The target is the small oxygenase component of salicylate 5-hydroxylase.

Target sequence: MKADNYLKLTQFYQNYAAMVDQENWDAWLDMFSEDCLYKVQARENYERNLPMAALSLTSKGMLKDRIYGITETIFHDPYHQLHLVSSPLILSESDDGIIESQANYTVFRTKNNGIAEVYNVGRYLDHLRLTEQGIQIKSRLCIFDNEMILNSLIYPI

Starting minibinder: GLRIKYRAEKNPKGGYNTVQVKFFDDGESLLLFGIDPLTESVDAIRDELEEVLREYMDDFDDDDIDEVLDAFDEFMEEAAEGGDEVDREYYIN

Predicted structure:
């Protein structure tokens, strides 16, 4: 593993977290390739190789549709969220610039007049494309440990 | 035995933000059927749940499936009349 790639991935994971927490959806969408896969799945489903996921989006177009749904159709109590994301574990680098990478995450949620609570805990399993313009997500699987999602999946993990 | 948890969160504008069904076998998590029904009706969610039961619950016969779906129907009626978030547990022997 090249040290330069580790630093680039570290920054990328932090930028992703910041864009979601700031609700900067244009920047968030730009982090994904056009033919991306984004999936949020319970650990037990993943470990048993089951197809059921809490959310499965198979293109940037579907990511855009999700953001439209969040911003224009879902009504929910306002809250702030914060991602804490670990340093990446780089599993492999292919000759064609695909990096397999893993990072742990915890998402906290704080409603008005509420205390901060752990909303979702798990890890990202990623295939990332390293280009001259930066890193893009080819696939992201969020494997969560929560027994059930506390509320809805509104914002991306 | 088999324990099943149902959970729903209503959308104030109608419908549901999430509907989840979690299966446990002898205390261990078995699978989570979770739907983000932004665009799906309760009938569509029920059909998907039936498909999951038939495909992935090998030991269930038609009576077992009917029992889970009947419990789901009762749960969704309760959720429609209840508060914003509703939880319920059922047991199948």
């Amino acid at each position: 593993m090249k040290a330069d790639n580790y630093l680039k991935l570290t920054q990328f994971y932090q930028n992703y977290a910041a864009m979601v927490d700031q609700e900067n959806w244009d920047a968030w969408l730009d982090m994904f390739s056009e033919d991306c896969l984004y999936k949020v799945q319970a650990r037990e489903n993943y470990e048993r190789n089951l197809p059921m996921a809490a959310l499965s989006l198979t293109s940037k177009g579907m990511l855009k549709d999700r953001i439209y749904g969040i911003t224009e159709t879902i009504f929910h109590d306002p809250y702030h969220q914060l991602h804490l994301v670990s340093s990446p574990l780089i599993l492999s680098e292919s000759d064609d610039g695909i990096i397999e990478s893993q990072a742990n995450y915890t998402v906290f949620r704080t409603k008005n007049n509420g205390i901060a609570e752990v909303y979702n805990v798990g890890r990202y399993l990623d295939h990332l494309r390293l280009t001259e313009q930066g890193i893009q997500i080819k696939s992201r699987l969020c494997i969560f440990d929560n027994e059930m999602i506390l509320n809805s999946l509104i914002y991306p993990i | 035995g088999l324990r099943i948890k149902y959970r729903a969160e209503k959308n104030p504008k109608g419908g549901y933000n999430t509907v989840q069904v979690k299966f446990f076998d002898d205390g261990e998590s078995l699978l989570l059927f979770g739907i983000d029904p932004l665009t799906e009706s309760v009938d569509a969610i029920r059909d998907e749940l039936e498909e999951v039961l038939r495909e992935y619950m090998d030991d269930f016969d038609d009576d077992d499936i009917d029992e889970v779906l009947d419990a789901f129907d009762e749960f969704m009626e309760e959720a429609a009349e209840g508060g914003d978030e509703v939880d319920r547990e059922y047991y199948i022997n």

All structures and binding outcomes here are computed predictions, not measurements.

## Variant 1: S29T, L31R, E85H

Would this variant be preferred over the starting design, our first baseline?

Prediction: No, the baseline binds far better. On binder strand 3, S29 rests against target E44, and L31 against target L50 and M52; loop residue E85 hydrogen-bonds to target N151. The variant cannot be placed reliably, so a mismatch between arginine and the hydrophobic patch is only a guess.

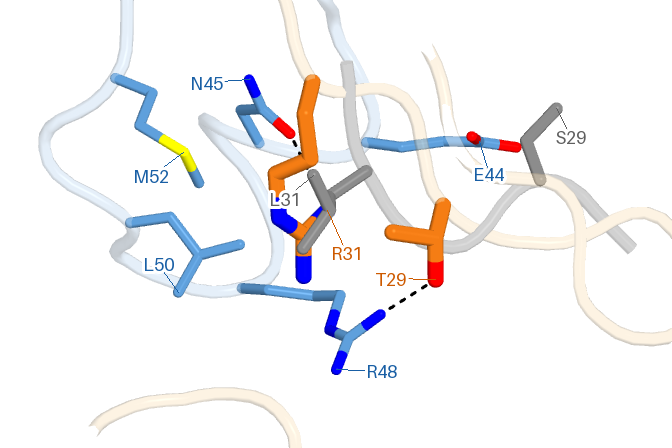
L31R and S29T (old side chains gray, new orange) beside target E44, R48, L50 and M52 (blue). Here and below, any dashes link polar atoms that lie close in one sampled model; some don't hold up in repeat predictions, and the text doesn't count them.

## Variant 2: L30I, G34T, I35V

Are these strand 3 mutations enhancing, neutral or detrimental for affinity?

Prediction: Enhancing. I30 keeps the backbone hydrogen bond to target R48 and adds packing against it. T34 settles against target A54, which glycine only grazed, while position 35 makes no lasting contact either way. The fuller packing probably helps, and all three mutations enter the baseline.

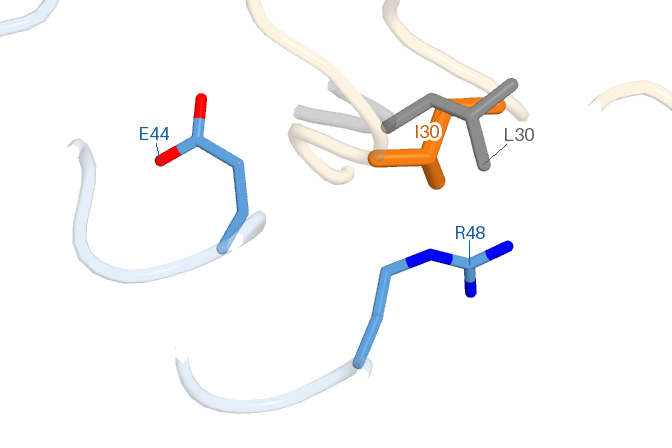
L30I beside target E44 and R48.

## Variant 3: V52F, Y56S

Would these helix 1 mutations tighten or loosen the grip?

Prediction: Loosen it. F52 meets target M52 as valine did, but S56 reaches only target L50, where tyrosine also covered P51 and M52. Binder L31 loses target M52 as binder F33 gains it. Thinner hydrophobic coverage may be the cost.

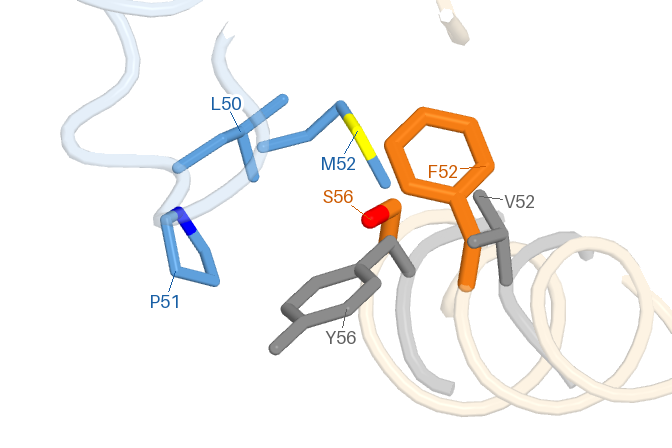
Y56S and V52F beside target L50, P51 and M52.

## Variant 4: E9N, Q20N, K22R

Would this variant, altered on strands 1 and 2, bind less well than the baseline?

Prediction: Yes, less well. R22 keeps the salt bridge to target E44, but both asparagines appear too short. N9 gives up target N151 and only brushes S152; N20 loses glutamine's packing with target M148 and I149 and its hydrogen bond to the I149 backbone.

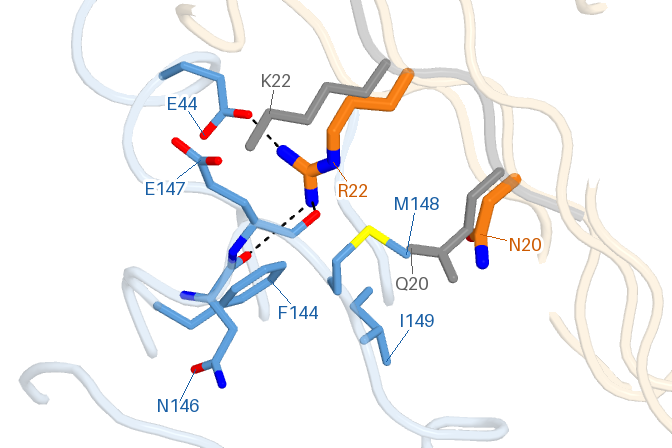
K22R and Q20N beside target E44, E147, M148 and I149.

## Variant 5: R7D, D61S

Does the design bind better with these two mutations?

Prediction: Yes, better. On strand 1, D7 still touches target M148 but lacks arginine's hydrogen bond to the target L150 backbone. Loop position 61 has no regular partner before or after. Binder T18 gains a hydrogen bond to the target N151 backbone, though the contacts offer no clear explanation. Both mutations carry forward.

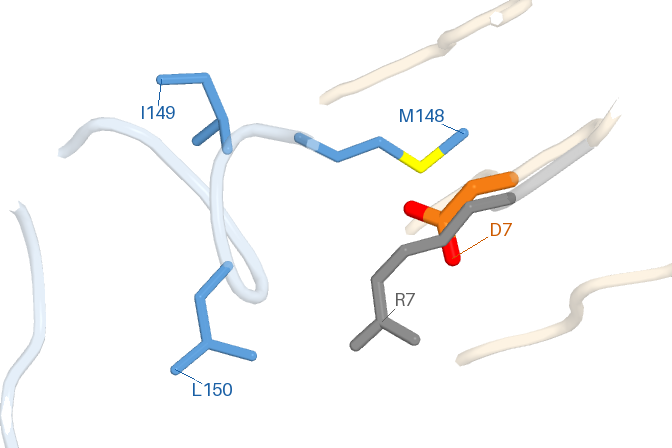
R7D beside target M148, I149 and L150.

## Variant 6: Q20K, L31F

Does this variant lose affinity for the target?

Prediction: Yes, a great deal. K20 still bonds to the target I149 backbone but no longer nestles against M148 and I149, while F31 retains leucine's partners. Binder K5 loses its salt bridge to target E147, and binder E9 and T18 their hydrogen bonds to target N151, suggesting a wider disturbance along that loop.

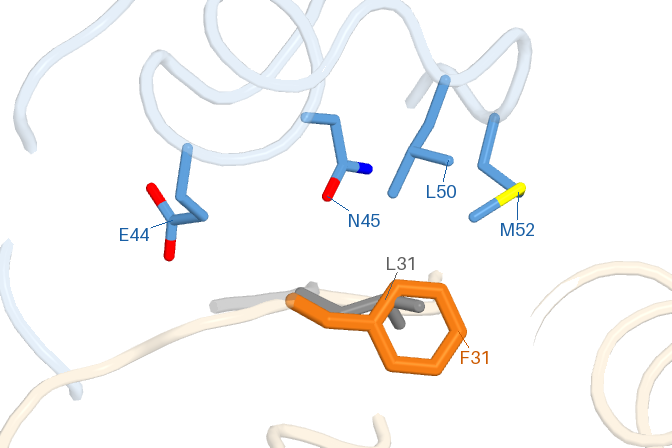
L31F beside target E44, N45, L50 and M52.

## Variant 7: F23V, V35I

Would this variant be favored over the baseline for engaging the target?

Prediction: No, the baseline binds better. Neither strand position touches the target consistently, before or after. Yet binder K5 and P12 part from target M148 and F75, respectively, and binder E9 loses its hydrogen bond to target N151. The effect may pass through the binder's own fold.

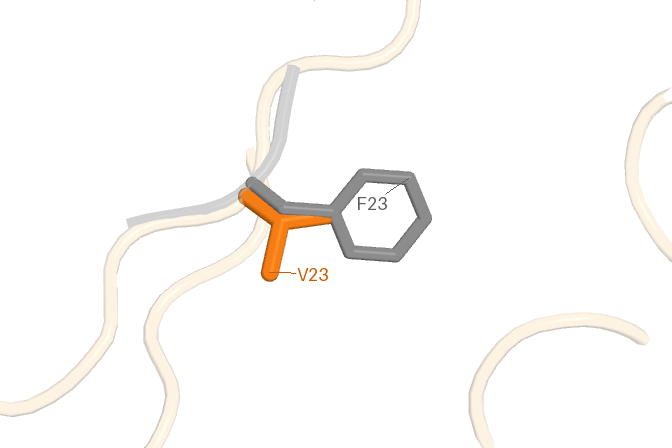
F23V, with no target residue near enough to draw.

## Variant 8: Q20R, S29E

How should we classify this pair: enhancing, neutral or detrimental?

Prediction: Strongly detrimental. No dependable bound arrangement emerges. In the baseline, Q20 fits against target M148 and I149, and S29 against target E44. Arginine may be too long for the first site, and glutamate may be repelled at the second.

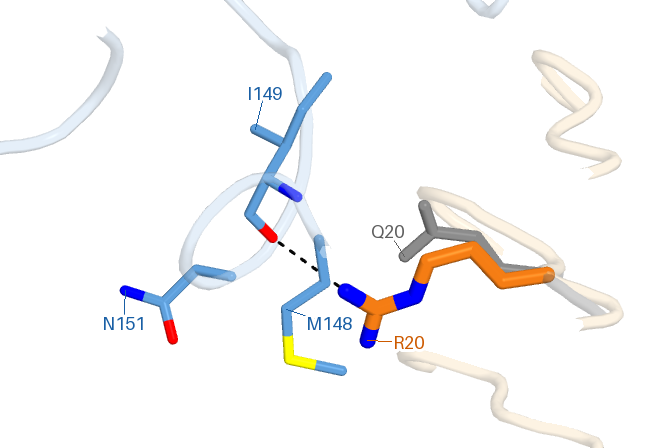
Q20R beside target M148, I149 and N151.

## Variant 9: K5V, K13F, L31E

Would these mutations tighten or loosen the hold on the target?

Prediction: Loosen it greatly. Loop residue F13 finds target F75, where lysine had no stable contact. However, V5 forfeits the salt bridge to target E147, and E31 largely abandons target L50 and M52. A carboxylate plausibly suits that nonpolar surface poorly, though its effect is not isolated.

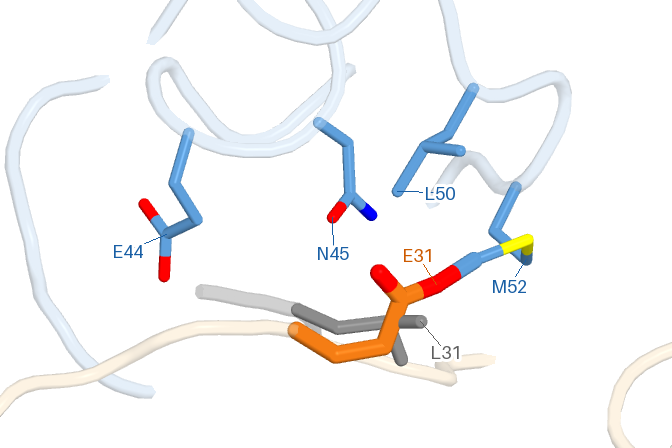
L31E beside target N45, L50 and M52.

## Variant 10: K22H, E85M

Would this variant bind less well than the baseline?

Prediction: Yes, much less well. K22 forms a salt bridge with target E44 and bonds to the target E147 backbone. Histidine, shorter and mostly uncharged, reduces the first to a hydrogen bond and drops the second. M85 loses glutamate's hydrogen bond to target N151, so either mutation could contribute.

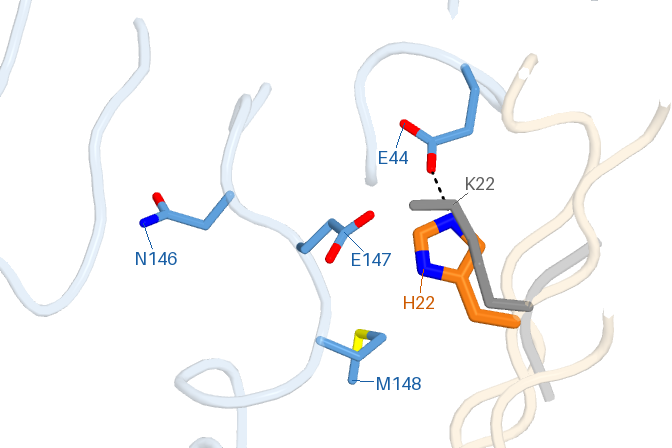
K22H beside target E44, E147 and M148.

## Variant 11: K5E, Q20I, L31I

Does the design bind better with this trio?

Prediction: No, far worse. The variant's placement is uncertain, so we can only reason from the baseline. E5 would set a like charge against target E147, I20 has no side-chain donor for the target I149 backbone, and I31 may fit target L50 and M52 differently.

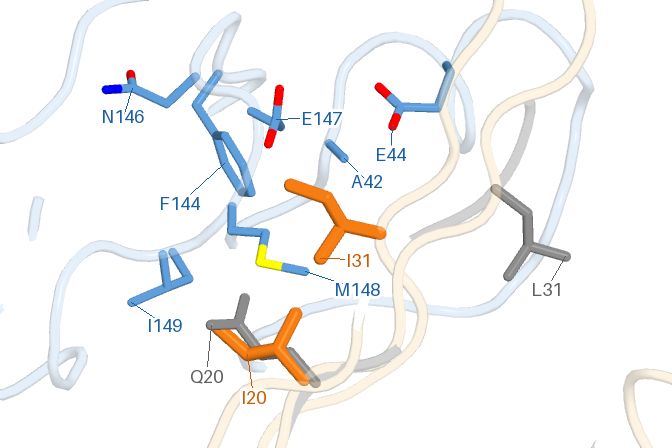
L31I and Q20I, overlaid on the baseline's pose, beside target E44, E147, M148 and I149.

## Variant 12: F24N, L32I

Does this pair of mutations cost affinity?

Prediction: Yes, heavily. On strand 2, N24 loses the ring's contact with target E147. On strand 3, I32 keeps target A42 and the backbone hydrogen bond to target N45, but lets go of target F144 and M148. This variant alone cannot tell us which loss matters.

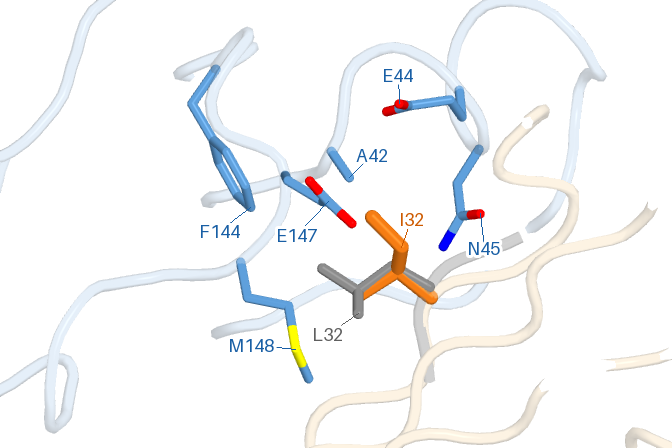
L32I beside target A42, N45, F144 and M148.

## Variant 13: F24Y, L32S

Would this variant be preferred over the baseline?

Prediction: Yes, it binds better. Y24 keeps a ring against target E147 and adds a hydrogen bond to it. S32 trades leucine's packing for a hydrogen bond to target E44, retaining its backbone bond to target N45. Binder Q20 gains a bond to the target N151 backbone, while binder K5 loses its salt bridge.

Leucine's packing thus seems replaceable, which hints that the missing ring hurt variant 12. Both mutations join the baseline.

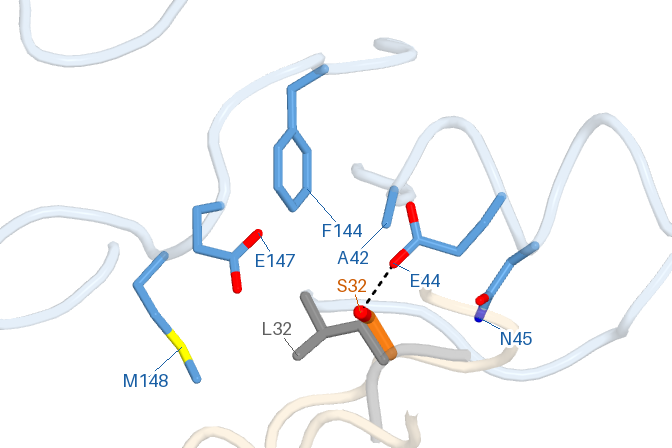
L32S beside target A42, E44, N45 and M148.

## Variant 14: F33V, Y56M

Is the effect of these mutations enhancing, neutral or detrimental?

Prediction: Strongly detrimental. V33 still meets target M52, and M56 still meets target L50 and P51. Nearby, however, binder L31 loses target M52, and binder S29 and T34 lose hydrogen bonds to target E44 and A53, respectively. Removing the two rings may unseat strand 3.

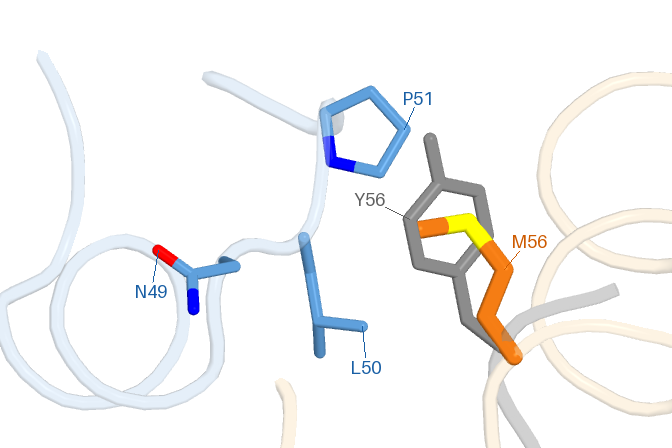
Y56M beside target N49, L50 and P51.

## Variant 15: E9Q, Y56W

Would these mutations tighten or loosen the grip?

Prediction: Loosen it. Q9 preserves glutamate's contacts with target N151 and S152, and W56 keeps target L50 and P51 while adding N49. The contacts do not explain this result.

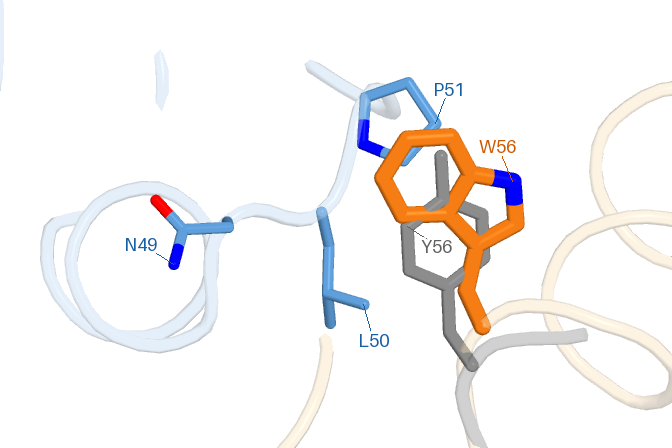
Y56W beside target N49, L50 and P51.

## What the predictions favor

Variant 13 is the best design overall, predicted to bind far better than the start, with a confidently modelled interface. It carries R7D, F24Y, L30I, L32S, G34T, I35V and D61S.

Final sequence: GLRIKYDAEKNPKGGYNTVQVKFYDDGESILSFTVDPLTESVDAIRDELEEVLREYMDDFSDDDIDEVLDAFDEFMEEAAEGGDEVDREYYIN

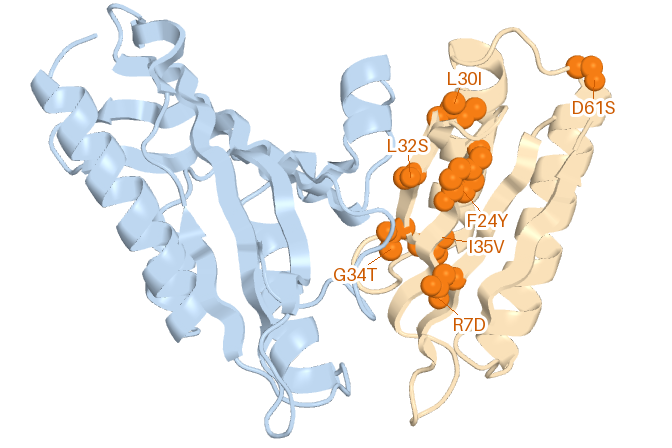
The final complex, with the target pale blue, the binder pale orange and side chains that differ from the start as orange spheres.

Around target E44 and the target loop from E147 to S152, the predictions favor polar groups with suitable reach. On the binder, that means glutamine at 20 for backbone hydrogen bonds, lysine at 22 for the salt bridge, tyrosine at 24, glutamate at 9 and small hydroxyl groups at 29 and 32.

Over target L50, P51 and M52, they favor hydrophobic cover from binder L31, F33, V52 and Y56. Alongside it, the binder's beta-branched I30 and T34 lie against target R48 and A54, and binder D36 pairs with target R66.

The predictions discourage charge at binder position 31, replacing Q20, removing the rings at 23, 24 or 33, and exchanging Y56 for either smaller or larger side chains. Because every variant combines mutations, each single-position preference remains an inference.